# Fitting a helical minibinder to a flavin reductase family protein

A phenylalanine on a loop is the landmark of this site on a flavin reductase family protein from Actinomycetota. Its ring sits beside strands that mix hydrophobic side chains with serines and acidic residues. The binder is a 66-residue miniprotein that meets this surface mainly through its second and third helices.

Target sequence: MSAVIEPGEFRRILGHWPSGVVVVTAMGSDGPVGMSCSSFTSVSLDPPLIGFFPAVTSATWPAIREAGRFTVNVLAHHHEELSRAFSQKGIDRFAAVPWHEGEAGPVIDDAAAWIACELYDELPAGDHTLVLGTVLALSAAEQSGPLVFHRGGYARLA

Starting binder: SNASDYNIPGVEEAIRRLKLEPRQRELLEKYVRKFYEAIAAGDDWEAASIYRFLLMWLGPIAAAQQ

Predicted complex (target, then binder):
């Protein structure tokens, strides 16, 4: 007998698993694009791969896919508003954030870390897609604590 | 490190039970093998990273097939 899981209860219970927050950025044909997500993970050291899981309904992922390269920007503890901006529709997400062009697209100037990637593969993950990226270069700002997402809200490490 | 500190049997069972595309199954099975290699090498960071990746990928698949 299969159990039926209510979507709201699924999200509520799974939200007890804390995560970091990233903004994935790329240089699209009409300028910079980017999206926030909390599903980032390391995948492999050899080859050097990372992964993240956009929803199949994401309006931004197709533009990042077309760019073929993207930057994973690990957000710092002070980036709550930035994270919210990169999940909102109908605004210029890059208007209020200092950034510069890197090897794989925009790099957020005060990110806790950034990871330059080339698209490696896309694979099914239910109502999400697993995106794999090959790591081209990476760097960290050493002094920043992370932004955390936990139980549907933002937090920081103590 | 010890493989028994992880629920790898549950991961292996999920891979057997779930409806998976051929290359999706192949890659998941590859990363289970890489997990055991990391355990054998005493590479705790790699083993934990692979385990987390397997759970993050299998979780949404299992939820979608209920």

Every structure and every shift in binding described here comes from computation, and none has been checked by experiment. Each trial mutates the reference, meaning the best design so far, and is compared with it.

## Trial 1: W57M

W57M is predicted to destabilize the complex greatly. In helix 3, binder Trp57 lies against target Phe53, Leu123, Ala125 and Leu130 and hydrogen-bonds to the Pro124 backbone. Methionine offers neither the ring nor the donor, which may be why the variant cannot be placed reliably.

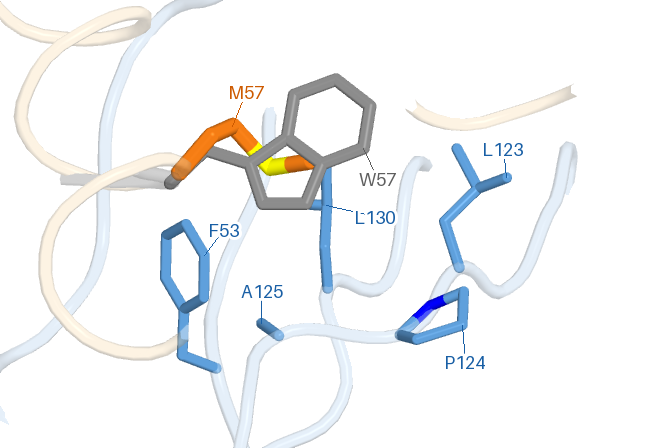
W57M laid onto the earlier pose, with the old side chain gray, the new one orange, and target Phe53, Leu123, Pro124, Ala125 and Leu130 blue. Each close-up shows one of several predicted models, with close polar atoms joined by dashes; a bond that most other predictions lack is treated as absent in the text.

## Trial 2: R23N

R23N is inferior by the score. From helix 2, binder Arg23 forms a salt bridge with target Asp121, bonds to the Glu122 backbone and rests on Leu123. The variant's pose is uncertain, but a short, neutral asparagine cannot supply that charge pairing.

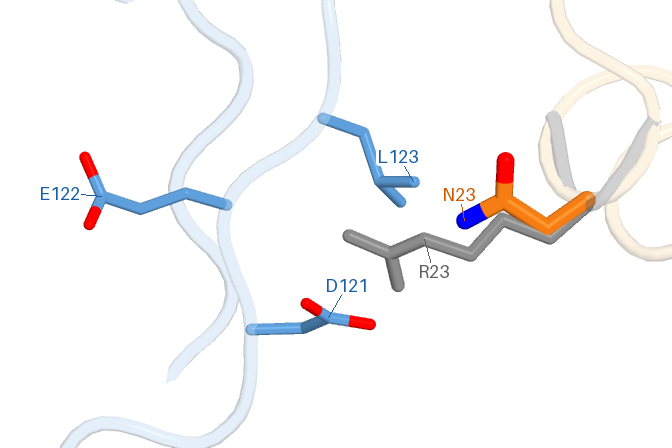
R23N laid onto the earlier pose, beside target Asp121, Glu122 and Leu123.

## Trial 3: S49Y/I50V

Together, S49Y and I50V are far inferior by the score. In helix 3, binder Ser49 hydrogen-bonds to target Ser42, while binder Ile50 only grazes target Val43. No dependable pose emerges. Tyrosine may crowd a close approach, though the two mutations cannot be separated.

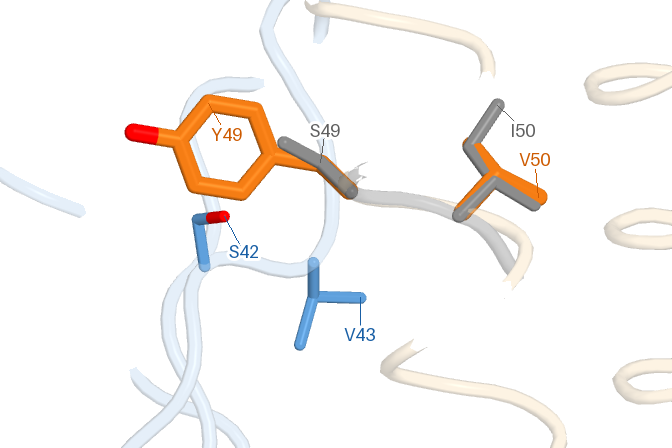
S49Y/I50V superimposed on the earlier pose, with target Ser42 and Val43.

## Trial 4: P60F

P60F is predicted to stabilize the complex. Binder Pro60, in helix 3, hardly reaches target Ala125 and Gly126, whereas phenylalanine settles against target Phe53, Ala125 and His128. Covering this partly aromatic patch probably accounts for the gain. Elsewhere, binder Ser49 adds a bond to the target Ser42 backbone, and binder Glu21 leaves target Pro124. This variant becomes the reference.

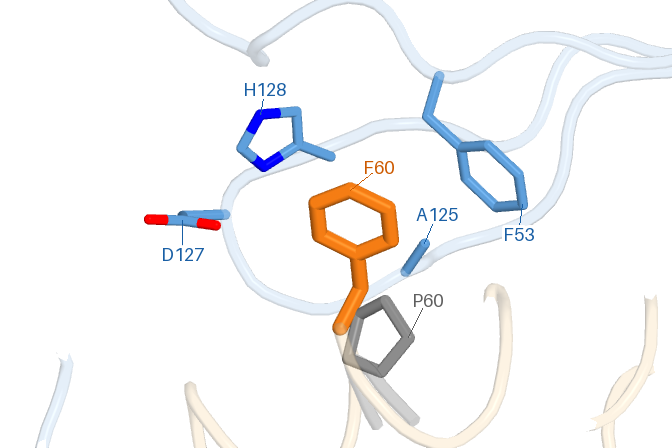
P60F among target Phe53, Ala125, Asp127 and His128.

## Trial 5: R23H

By the score, R23H is far inferior. Histidine still touches target Leu123 but gives up the salt bridge to Asp121, and binder Lys34 and Ser49 lose their bonds to the target backbone. New contacts from binder Gln66 to target Val4 and Ile5 do not compensate. As with asparagine, arginine's reach and charge seem to be missed.

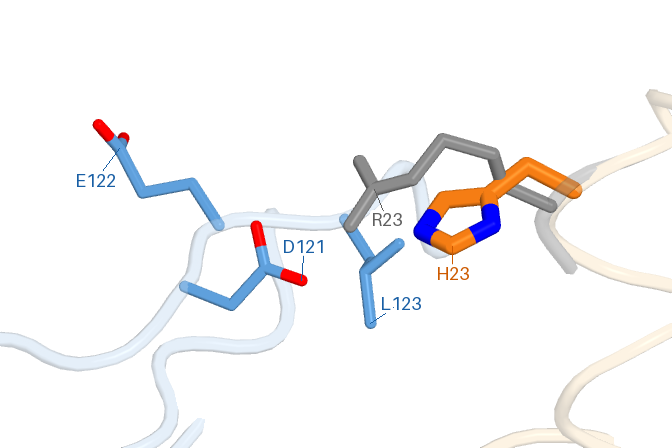
R23H next to target Asp121, Glu122 and Leu123.

## Trial 6: F53L/A62W

The helix 3 pair F53L/A62W is predicted to destabilize the complex severely. The binder's own Phe53 covers target Thr41, Val43, Leu130 and Leu132; leucine trades the last of these for target Phe53. Binder Trp62 newly reaches target Ile5 and Phe10, but contacts with target Ser42, Leu45 and Asp46 are lost. Either mutation could be responsible.

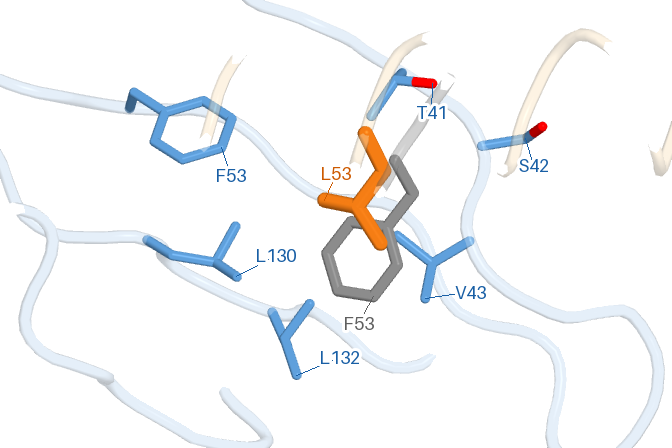
Binder F53L facing target Thr41, Val43, Phe53, Leu130 and Leu132.

## Trial 7: R17Q/F60W

R17Q/F60W proves far inferior by the score. In helix 1, binder Arg17 merely brushes target Ser2, and glutamine finds no lasting partner. Binder Trp60 keeps the phenylalanine's contacts and adds target Phe10, while binder Ser49 loses its backbone bond to target Ser42. These modest changes do not explain so large a drop.

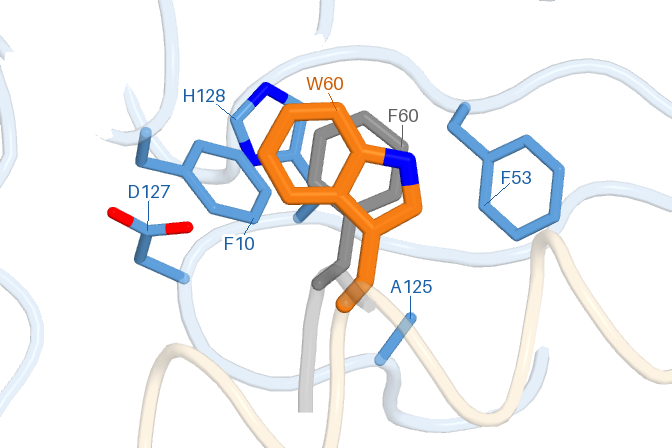
F60W with target Phe10, Phe53, Ala125 and His128.

## Trial 8: L27M/I50W

Combining L27M with I50W is predicted to destabilize the complex strongly. Binder Leu27, in helix 2, leans on target Leu123, and binder Ile50 sits at the fringe of target Val43. The variant has no trustworthy pose, so a poorly accommodated tryptophan and a more flexible methionine both remain possible causes.

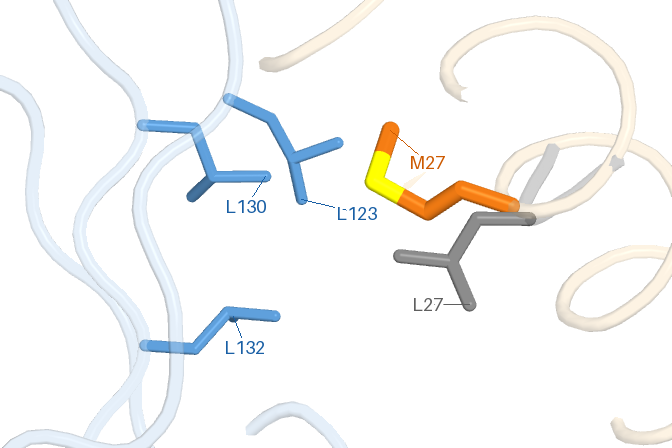
L27M laid onto the earlier pose, near target Leu123, Leu130 and Leu132.

## Trial 9: W57I

W57I is inferior to the reference by the score. Isoleucine retains target Phe53 and Leu130 but loses Leu123, Ala125 and the hydrogen bond to the Pro124 backbone. Taken with the methionine result, this suggests that hydrophobicity alone is not enough here.

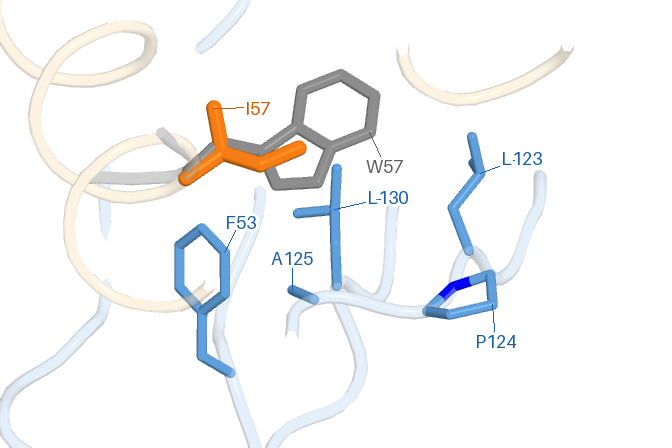
W57I beside target Phe53, Leu123, Pro124, Ala125 and Leu130.

## Trial 10: N7D/W57Y

N7D/W57Y is superior by the score. Binder position 7 lies in a loop and has no persistent target contact before or after. Binder Tyr57 releases target Leu123 but keeps Phe53, Ala125, Leu130 and the Pro124 backbone bond, since it too combines a ring with a donor.

Helix 2 also engages more fully: binder Arg23 bonds to the target Glu122 backbone, binder Leu27 reaches target Leu132, and binder Tyr31 bonds to target Ser44. Some helix 3 contacts lapse, including binder Phe53 with target Leu132. The smaller ring plausibly lets the helices reseat. Both mutations pass into the new reference.

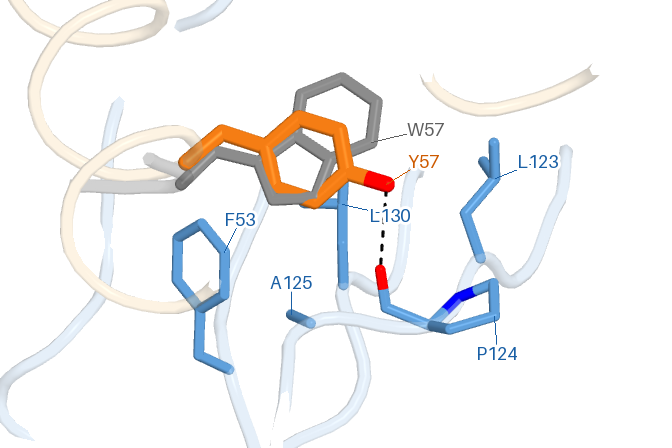
W57Y amid target Phe53, Leu123, Pro124, Ala125 and Leu130.

## Trial 11: F60W

On its own, F60W is predicted to destabilize the complex. Tryptophan meets target Phe53, Ala125 and His128 just as phenylalanine does, but the bond between binder Tyr31 and target Ser44 disappears. The extra bulk finds no new partner and may shift the binder.

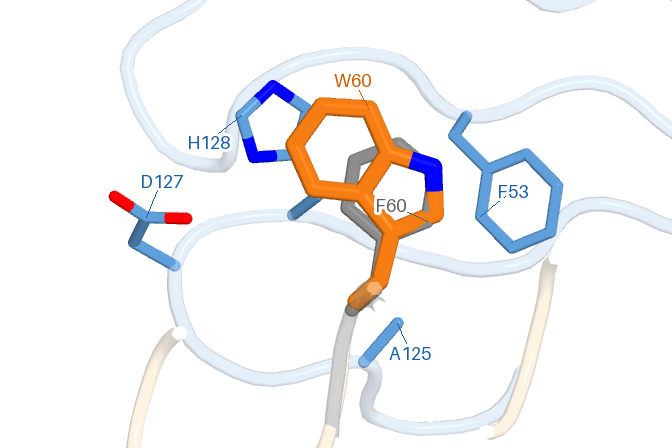
F60W against target Phe53, Ala125, Asp127 and His128.

## Trial 12: Q24F/F53Y

With Q24F/F53Y, the design is far inferior by the score. Binder Gln24, in helix 2, touches target Pro124 and bonds to its backbone, while binder Phe53 lies on target Val43 and Leu130. The variant cannot be positioned with confidence. Removing the amide could hurt, as could pushing a hydroxyl into a nonpolar patch.

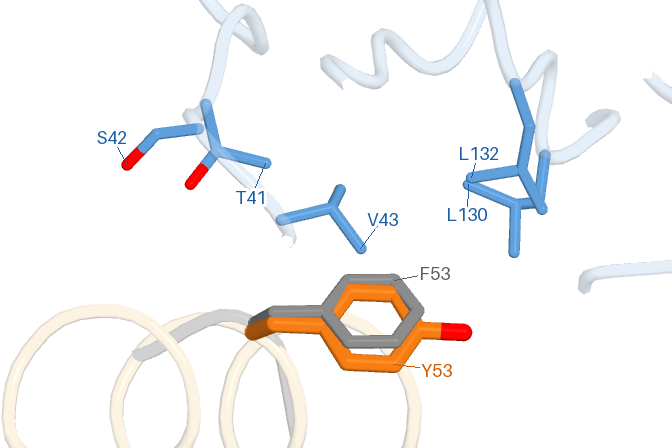
Binder F53Y superimposed on the earlier pose, with target Thr41, Val43, Leu130 and Leu132.

## Trial 13: F53L/F60W

F53L/F60W is predicted to destabilize the complex sharply. It replaces the binder ring on target Val43 and Leu130 and the one on target Phe53, Ala125 and His128, leaving no reliable pose. Because F60W alone costs less, the leucine probably adds to the damage.

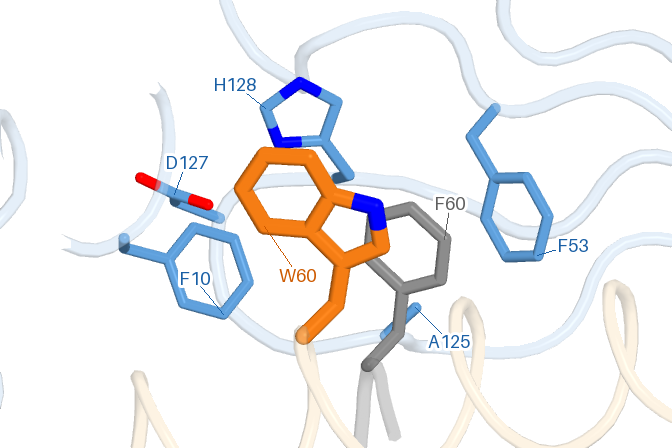
F60W near target Phe10, Phe53, Ala125 and His128.

## Trial 14: F60Q

F60Q comes out far inferior by the score. Glutamine still reaches target Phe53, Ala125 and His128, and even hydrogen-bonds to the histidine. An amide is costly to strip of water, and the new bond apparently cannot replace a flat, nonpolar face.

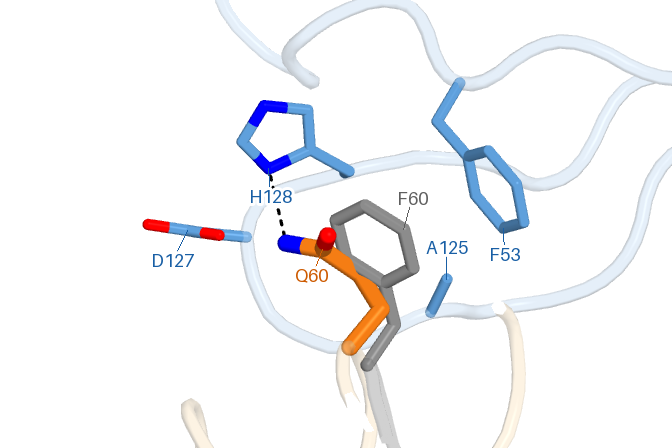
F60Q with target Phe53, Ala125, Asp127 and His128.

## Trial 15: Y31N/E46A

The double mutation Y31N/E46A is predicted to destabilize the complex. Binder Tyr31 lies over target Val43 and Ser44 and bonds to the serine; binder Glu46, in helix 3, contacts target Ser44 and Leu45 and bonds to the leucine's backbone. Asparagine only skims target Val43, alanine has no stable contact, and nearby bonds to target Ser42 and Asp46 vanish. This edge appears to loosen, though each mutation's share is unknown.

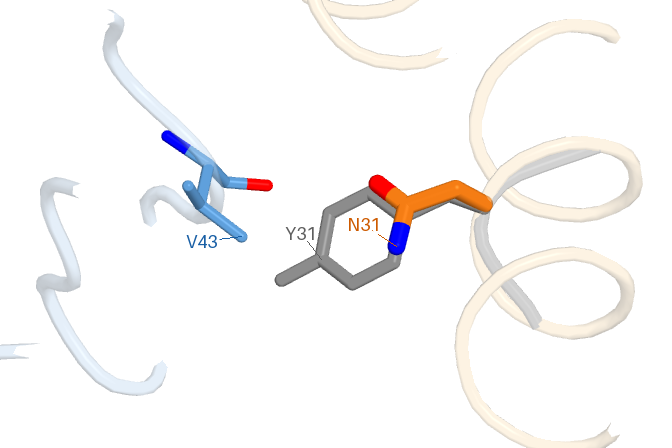
Y31N by target Val43, with the old binder laid onto the new pose.

## Trial 16: M56W

By the score, M56W is greatly inferior. Binder Met56, in helix 3, fits against target Ser39, Thr41 and Phe53. Tryptophan loses the threonine, and although its neighbours gain contacts, helix 2 loses some with target Glu122, Pro124 and Leu132. The large ring may tilt the binder.

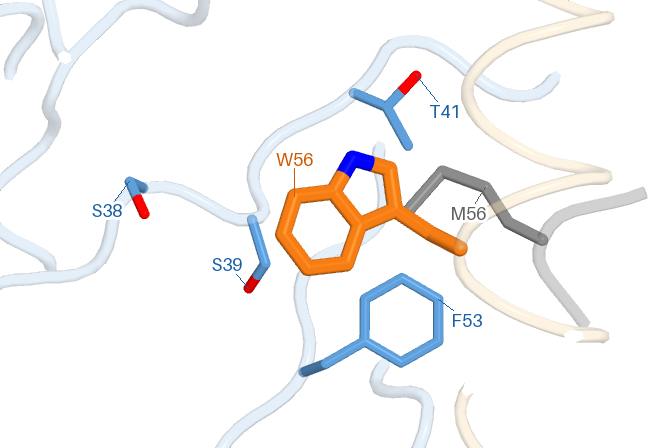
M56W beside target Ser38, Ser39, Thr41 and Phe53.

## Trial 17: M56F

M56F is predicted to destabilize the complex. Phenylalanine keeps methionine's partners and adds target Trp17, yet binder Gln24 no longer rests on target Pro124. Both aromatic replacements fall short, the larger by more, which suggests that this space suits a slim, flexible chain.

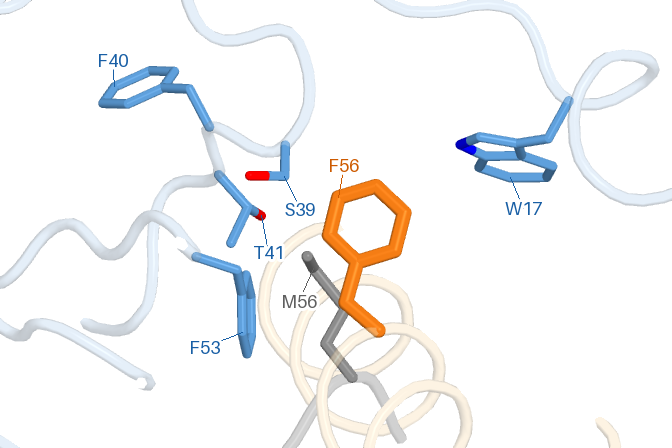
M56F among target Trp17, Ser39, Phe40, Thr41 and Phe53.

## Trial 18: Y57W

The reversion Y57W is inferior by the score. Tryptophan recovers target Leu123, but the helix 2 gains at target Glu122, Leu132 and Ser44 are undone. Since binder Asp7 stays in place, this comparison isolates tyrosine's advantage and supports the idea that it helps the neighbouring helix to seat.

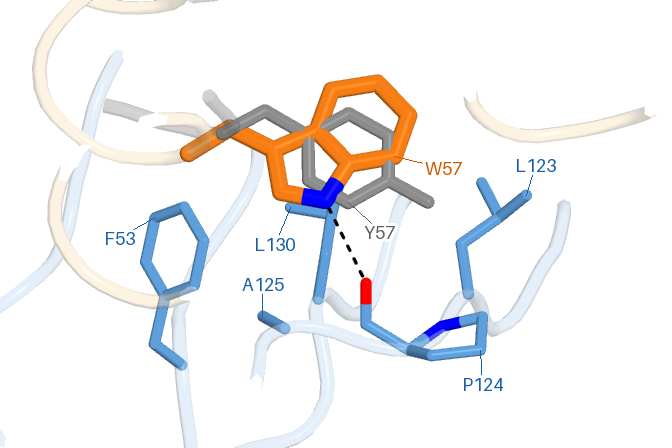
Y57W with target Phe53, Leu123, Pro124, Ala125 and Leu130.

## Trial 19: K34R

K34R leaves the predicted stability essentially unchanged. From helix 2, either side chain donates a hydrogen bond to the backbone of target Asp46, so the two long, basic residues seem interchangeable. The reference keeps lysine.

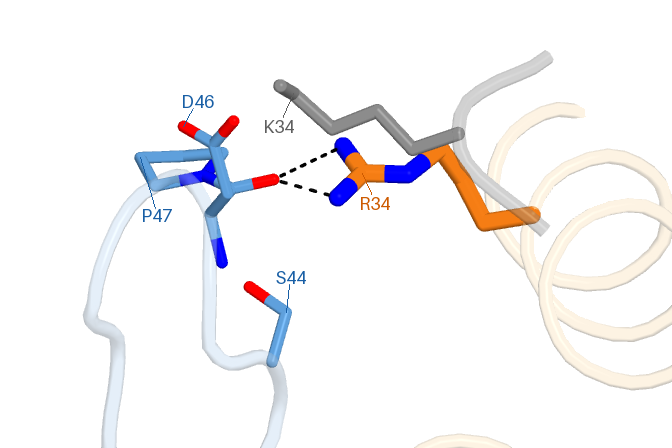
K34R next to target Ser44, Asp46 and Pro47.

## The design carrying N7D/W57Y/P60F

The best design is the one from trial 10. It is far superior to the start by the score, and its interface is predicted with confidence.

Final binder: SNASDYDIPGVEEAIRRLKLEPRQRELLEKYVRKFYEAIAAGDDWEAASIYRFLLMYLGFIAAAQQ

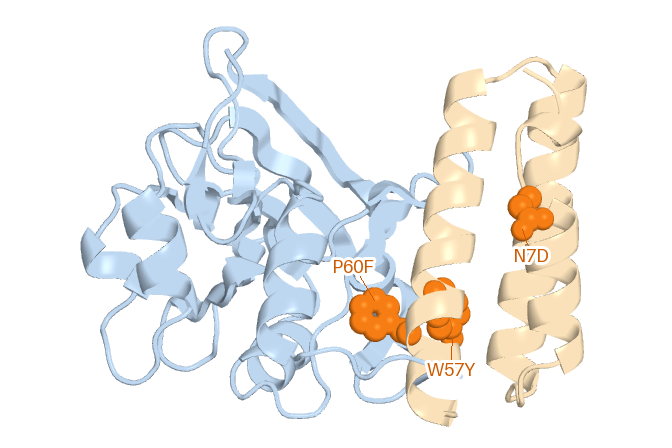
The whole final complex, with the target pale blue, the binder pale orange and the N7D, W57Y and P60F side chains as orange spheres.

## What this target wants from a binder

The predictions favor a closely sized hydrophobic face on helix 3. Binder Met56, Tyr57 and Phe60 gather around target Phe53: a flexible chain at 56, a ring that can donate a hydrogen bond to the target Pro124 backbone at 57, and a plain phenyl ring at 60. Binder Phe53 covers target Val43 and Leu130 and appears worth keeping, although it is only ever changed alongside another position.

Around this core, the models favor arginine at binder position 23, opposite target Asp121, and accept lysine or arginine at 34. They also retain packing from binder Leu27 and Trp45 and hydrogen bonds from binder Gln24, Tyr31, Glu46 and Ser49, none of which is tested alone.

The predictions disfavor shortening binder Arg23, placing a ring at 56, removing the ring at 57, or putting glutamine at 60. Tryptophan does less well than the retained residue at 56, 57 and 60, so fit appears to matter more on this surface than bulk or additional contacts.